# Swaps in a minibinder against C-type lectin-like 7

The target is C-type lectin-like 7 from Homarus americanus.

Target sequence: MTSSQAGRLTDHRASRCPDPFEILDDVHCILIDPFIARTYSEALAFCKSHGGQLVAVETDDLINIYDYINEEEFVMKQNYWLGASDAAKEGSWLWEHNKGQVPMGVPYWHYGEPNNGNTYNCAILHVSYNHRWVDVPCTSKYMTICLRTA

Starting binder, an 80-residue minibinder: PFKRFLRQLARFFKAQGERAERDGDDDSDDYAKVAAYLQKEVDSDDDVDYSAVIEKLASVFHGLDGDVARVIIEYLEEQL

A model of the two together, with the target as the first chain:
Amino acid sequence: MTSSQAGRLTDHRASRCPDPFEILDDVHCILIDPFIARTYSEALAFCKSHGGQLVAVETDDLINIYDYINEEEFVMKQNYWLGASDAAKEGSWLWEHNKGQVPMGVPYWHYGEPNNGNTYNCAILHVSYNHRWVDVPCTSKYMTICLRTA
Amino acid sequence: PFKRFLRQLARFFKAQGERAERDGDDDSDDYAKVAAYLQKEVDSDDDVDYSAVIEKLASVFHGLDGDVARVIIEYLEEQL
Repeated sequence: MTSSQAGRLTDHRASRCPDPFEILDDVHCILIDPFIARTYSEALAFCKSHGGQLVAVETDDLINIYDYINEEEFVMKQNYWLGASDAAKEGSWLWEHNKGQVPMGVPYWHYGEPNNGNTYNCAILHVSYNHRWVDVPCTSKYMTICLRTA
Repeated sequence: PFKRFLRQLARFFKAQGERAERDGDDDSDDYAKVAAYLQKEVDSDDDVDYSAVIEKLASVFHGLDGDVARVIIEYLEEQL
């Protein structure tokens, strides 16, 4: 709640998102690593080791994620794993954390994506397409964004 | 926005220091020094000078060989 000691705002926010996560919005915490590229499985393990999951973007969250990425040029210039795969069934994209259906088409995916068949079973937020999604091989290396609930 | 980036970088170097300590890597103290420096700048009310950050990274990582510190120094130099 509000406090007569208003200068201690960080104490309240720190309790909502545990280190190393930061507040993204009212219900989510974010951890971004634009420094080390990882395979999909390595990125999954990284997020799990911190109590989070690879980024899964619902409609309401899309603007908040992109705003966070776009605030700093170094961060904006990276490709990031999306926490989704169609490895179980080609063309059927599911979120890694809950196996829910991934939304298809624009504005989520880059126009015409996904388009590379069963070899490209993972996806990224692609820097060249304003971080719209593109399918890629799961063995490629990209940067990591983790989410967790606040 | 620059202080948020510095906070992300400080967390990265802190994690690198912890990894280096586990691995017995002599660089662990250097990573920890830079992380603490960056966190202090993040916590300060003062503006952060890009040149000061560059000089701190360069002074600690004077034997750069293409690791993340070198990439960050080059990025910051391009912003000047």

All structures here are predicted, and every outcome rests on a computed score for the interface, untested by experiment.

## F12L

In the starting binder, which is the first working design, F12 on helix 1 rests against the target's loop residues F35 and I36. What does the swap F12L do?

Result: The candidate scores far below the working design, and the prediction cannot place it reliably on the target. Leucine is still hydrophobic, so the loop probably needs the broader, flat surface of the ring. F12 stays.

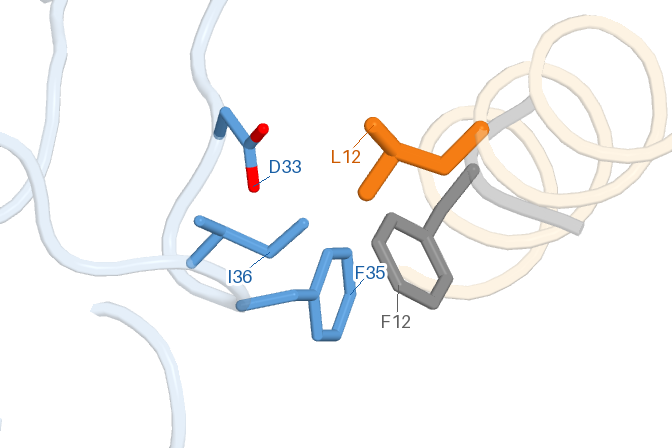
F12L laid onto the earlier design's pose near target D33, F35 and I36, with the old side chain gray, the new one orange and target residues blue. Each close-up shows one of several predicted models, with close polar atoms joined by dashes; only those that persist from model to model count as bonds in the text.

## R11N

Binder R11, on helix 1, lies against target P20 and E22, hydrogen-bonding to the P20 backbone and forming a salt bridge with E22. How does R11N compare?

Result: It is far superior by the score and becomes the working design. N11 keeps only a hydrogen bond to E22. Other contacts shift: binder R4 gains target E72 but loses its bond to the Y68 backbone, binder Q8 moves from target I32 to V75, and binder I72 leaves target F74. A short, neutral side chain may let the helix settle more favorably.

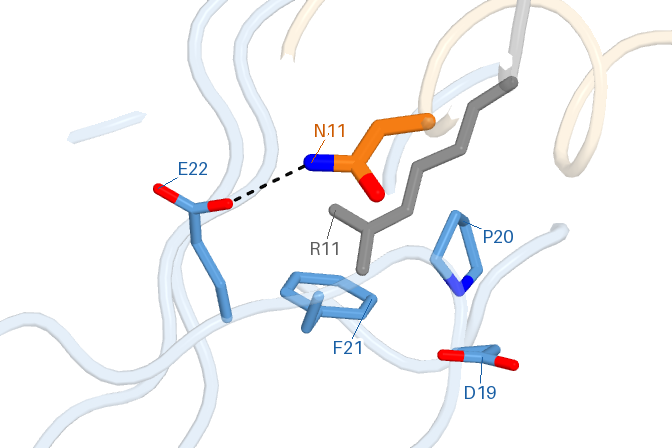
R11N beside target D19, P20, F21 and E22.

## A15S

Further along helix 1, the methyl group of binder A15 touches target P20 and F46. What follows when A15S adds a hydroxyl?

Result: The candidate scores below the working design, so A15 stays. S15 makes no lasting contact with the target, and binder N11 loses its hydrogen bond to target E22. A polar group probably suits the nonpolar rings of proline and phenylalanine poorly.

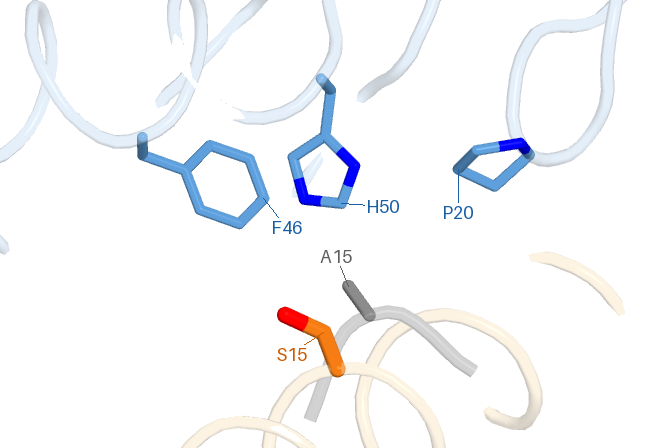
A15S with target P20, F46 and H50.

## R4D

Binder R4, near the start of helix 1, leans on target E71 and E72 and hydrogen-bonds to the E71 backbone. How does reversing its charge with R4D turn out?

Result: This swap is far inferior by the score and is dropped. No dependable binding arrangement is predicted. Aspartate brings a negative charge toward the glutamates, which likely repel it, and it lacks arginine's reach.

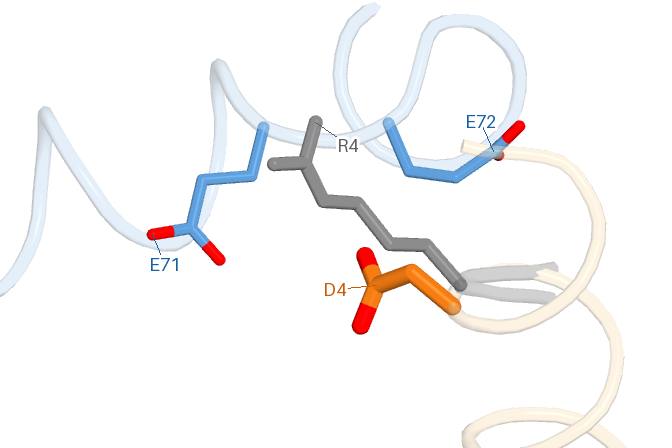
R4D laid onto the earlier design's pose near target E71 and E72.

## I72W

On helix 4, binder I72 contacts target F35. What is the effect of a large aromatic side chain here, as in I72W?

Result: The score falls far below that of the working design, and the binder's position on the target becomes uncertain. The rigid indole may be too bulky for the space beside F35. I72 is retained.

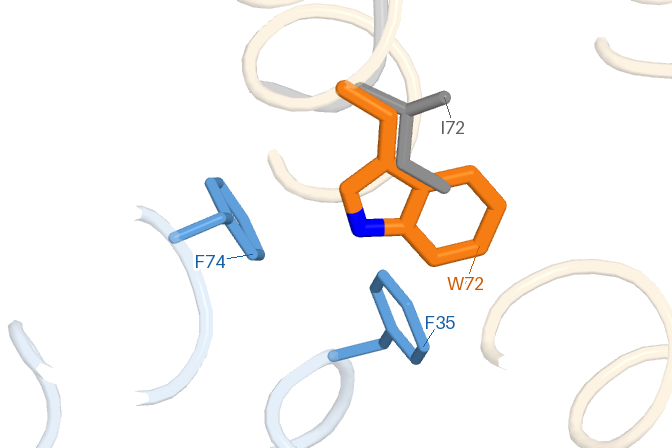
I72W near target F35 and F74.

## A15K

Binder A15 still sits against target P20 and F46. How does the long, positively charged side chain of A15K fare there?

Result: The candidate scores far below the working design and is set aside. K15 touches F46 and hydrogen-bonds to target H50, but it gives up P20, and the bond between binder N11 and target E22 disappears. Together with the serine result, this suggests that the site prefers a small, nonpolar residue.

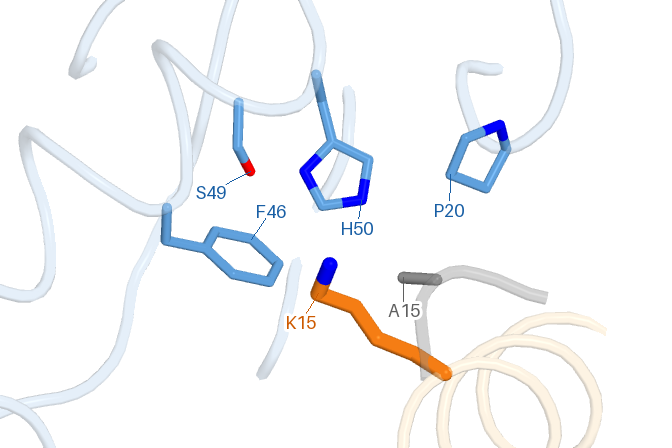
A15K with target P20, F46, S49 and H50.

## N11K

Binder N11 hydrogen-bonds to E22, on a target strand. What happens when N11K returns a positive charge to this position?

Result: By the score, lysine is far inferior, and N11 stays. K11 forms salt bridges with target D19 and E22 and bonds to the P20 backbone. Contacts from the R11 design also return, including binder Q8 with target I32 and binder I72 with target F74. Both long, positive residues may hold the helix in a less favorable position, although their own contacts look attractive and do not explain the loss.

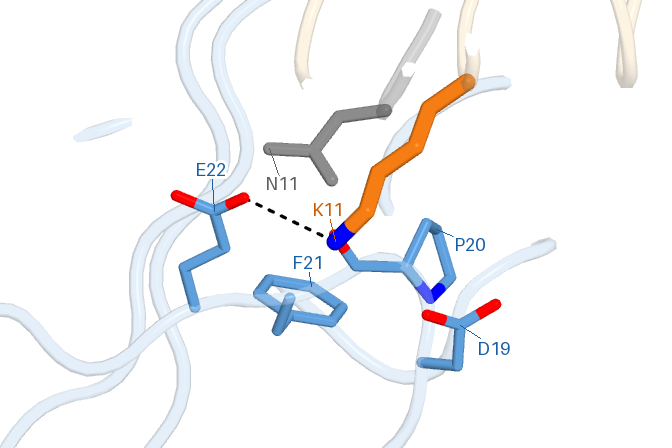
N11K beside target D19, P20, F21 and E22.

## Y75W

Binder Y75, on helix 4, hydrogen-bonds to target E72 and lies against target F74. What comes of exchanging one aromatic residue for another with Y75W?

Result: The candidate lands far below the working design in score, with no trustworthy placement on the target. The larger ring system may not fit beside F74. Y75 is kept.

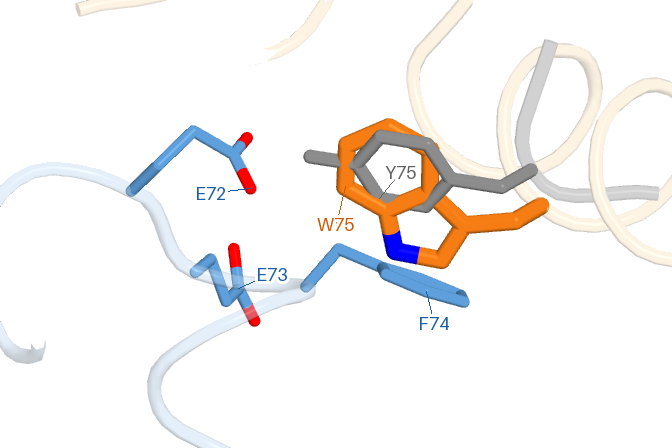
Y75W near target E72, E73 and F74.

## I72M

Binder I72 meets target F35 with a branched hydrocarbon side chain. How does the unbranched alternative, I72M, perform?

Result: The two score about level, and the working design keeps I72. M72 touches F35 just as isoleucine does. Given the tryptophan result, a medium-sized hydrophobic residue appears to be what fits, with some freedom in shape.

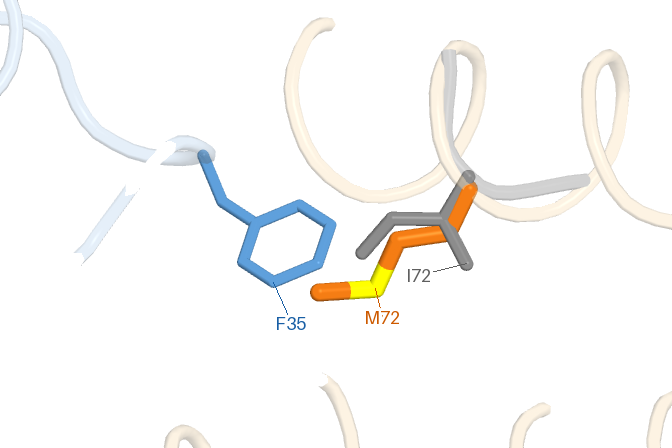
I72M next to target F35.

## Q8I

Binder Q8, on helix 1, hydrogen-bonds to target Y68 and touches target V75. What does the nonpolar swap Q8I bring?

Result: The candidate scores above the working design and replaces it, carrying both R11N and Q8I. I8 nestles against target I32, P34 and F35. Binder N11 also gains contact with target P20, and binder A15 with target H50, while binder R7 loses its salt bridge to target E22. Covering the hydrophobic patch probably outweighs the lost polar interactions.

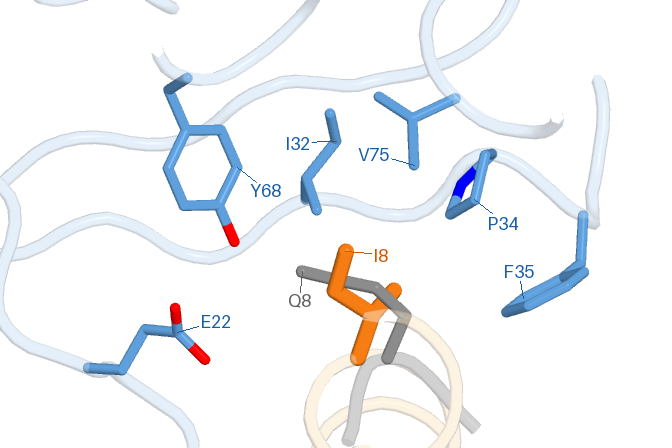
Q8I among target E22, I32, P34, F35, Y68 and V75.

## Y75E

Binder Y75 now touches target E72 and F74 and still hydrogen-bonds to E72. Where does the acidic swap Y75E leave the design?

Result: The score is essentially unchanged, and Y75 remains. E75 keeps the F74 contact, presumably through its methylene groups, but loses E72. Neither the aromatic ring nor its hydrogen bond seems essential.

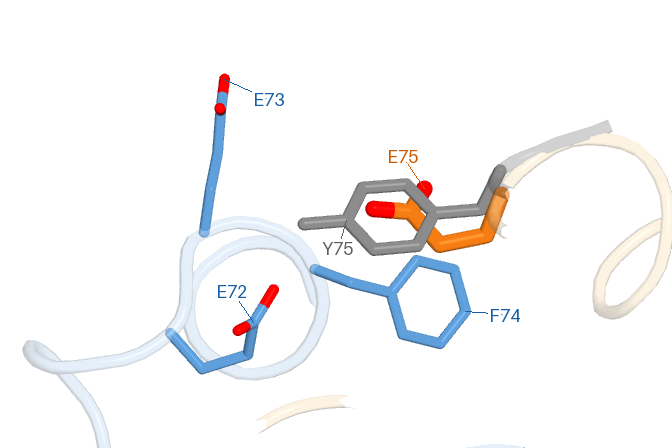
Y75E near target E72, E73 and F74.

## Y75I

With binder Y75 still against target E72 and F74, how does the shorter, branched side chain of Y75I compare?

Result: It is inferior by the score and is not adopted. I75 has no stable target contact, and on the same helix binder V68 loses target F35 while binder V71 loses target F74. Across the variants, this position seems to need enough reach to meet F74, without tryptophan's bulk.

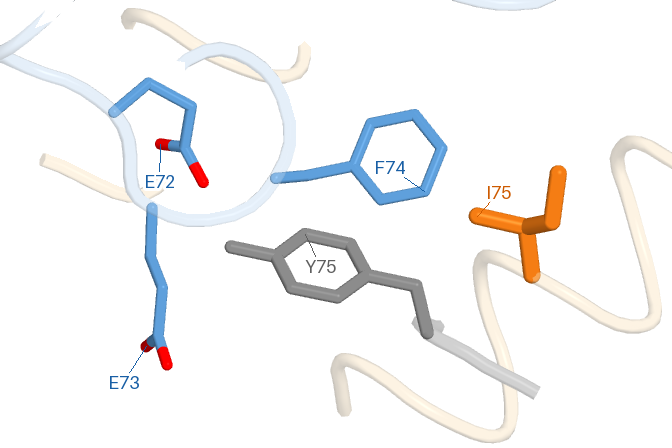
Y75I near target E72, E73 and F74.

## E78R

Binder E78, near the end of helix 4, has no persistent contact with the target. What does the charge reversal E78R do?

Result: The candidate scores on a par with the working design, which keeps E78. R78 forms a salt bridge with target E73 but also comes close to the positive charge of K77. The attraction and repulsion may cancel, or a salt bridge at the edge of the interface may simply add little.

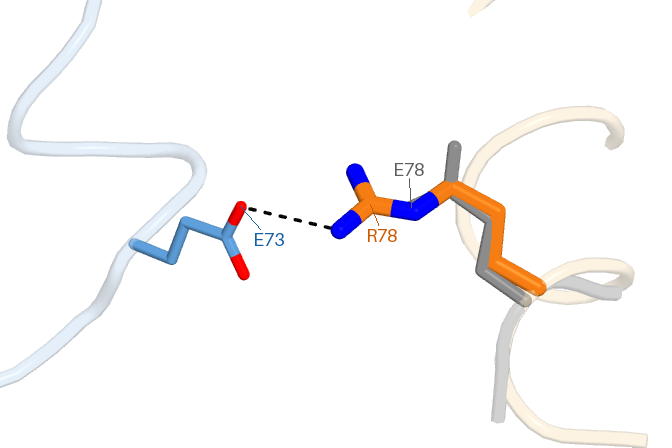
E78R with target E73.

## I8A

Binder I8 lies against target I32, P34 and F35. What happens when I8A trims it to a methyl group?

Result: Alanine scores below isoleucine, so I8 stays. A8 only grazes I32 and F35. Since glutamine is also inferior to isoleucine, the position probably needs both nonpolar character and enough volume to fill the space.

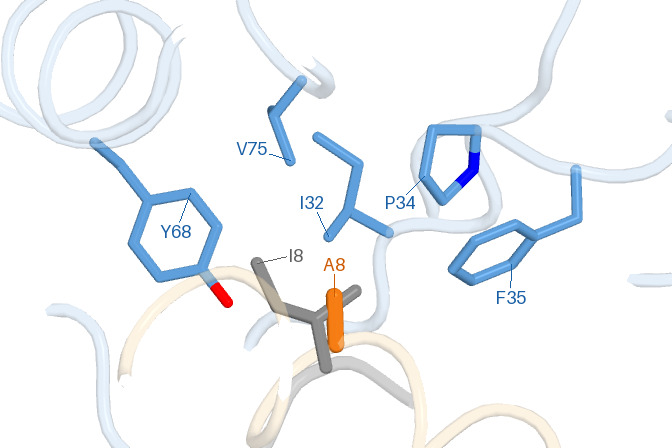
I8A among target I32, P34, F35, Y68 and V75.

## R4M

Binder R4 now forms salt bridges with target E22 and E71 and rests on target Y68 and E72. How does the uncharged swap R4M fare?

Result: The score hardly moves, and R4 is kept. M4 lies along Y68, E71 and E72, while binder R7 takes up a salt bridge with E22. A positive charge at position 4 thus appears dispensable. Given the aspartate result, what likely matters is a long side chain without a negative charge.

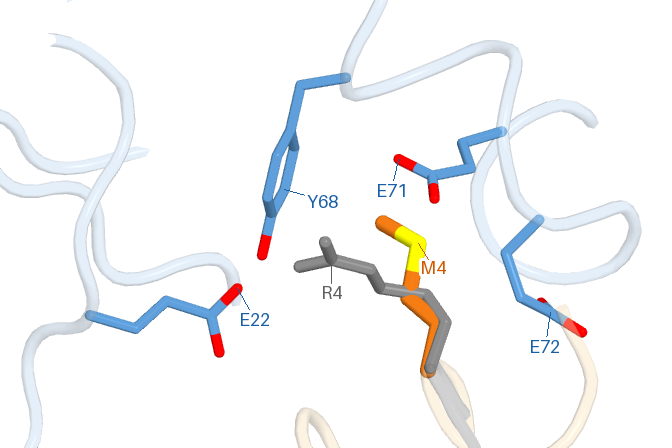
R4M with target E22, Y68, E71 and E72.

## Q16F

Binder Q16, on helix 1, only brushes target I36. What is the effect of placing a ring there with Q16F?

Result: The candidate scores about the same as the working design, so Q16 stays. F16 makes fuller contact with I36, but this peripheral contact apparently contributes little.

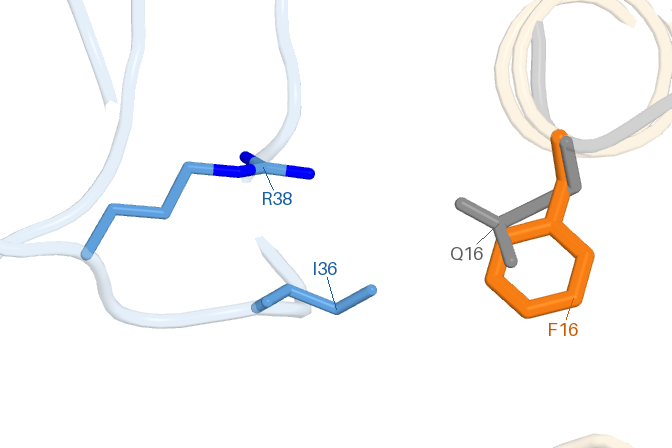
Q16F near target I36 and R38.

## The final design

The best design overall carries R11N and Q8I. It scores far above the starting binder, and its interface is predicted with confidence.

Final sequence: PFKRFLRILANFFKAQGERAERDGDDDSDDYAKVAAYLQKEVDSDDDVDYSAVIEKLASVFHGLDGDVARVIIEYLEEQL

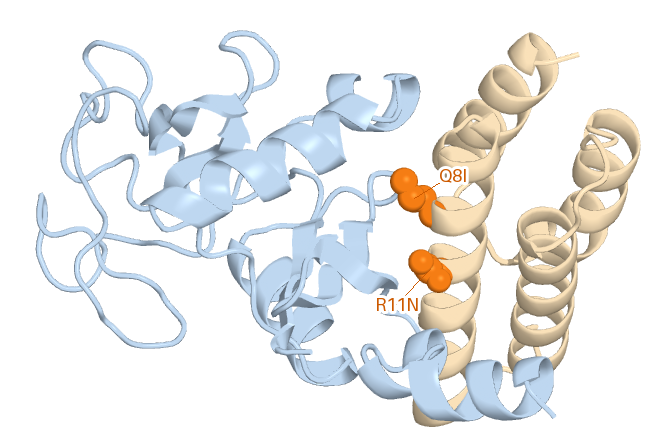
The final complex, with the target pale blue, the binder pale orange and the side chains that differ from the start as orange spheres.

## What this target wants from a binder

The predictions favor a hydrophobic core around target F35, built from binder F5, I8, L9 and F12 on helix 1 and V68 and I72 on helix 4. Binder F5, V71 and Y75 cover target F74. Of these positions, only 8, 12, 72 and 75 are tested. The preferred side chains are isoleucine at 8, phenylalanine at 12, isoleucine or methionine at 72, and tyrosine or glutamate at 75.

Around target P20 and E22, the predictions favor compact, uncharged residues: asparagine at binder position 11 and alanine at 15. Binder position 4, beside target E71 and E72, accepts a long side chain, either arginine or methionine.

In the binder, they argue against aspartate at 4, glutamine or alanine at 8, arginine or lysine at 11, leucine at 12, serine or lysine at 15, tryptophan at 72 or 75, and isoleucine at 75. Added contacts at positions 16 and 78 bring no clear gain, and well-fitted side chains appear to matter more for predicted binding than extra salt bridges.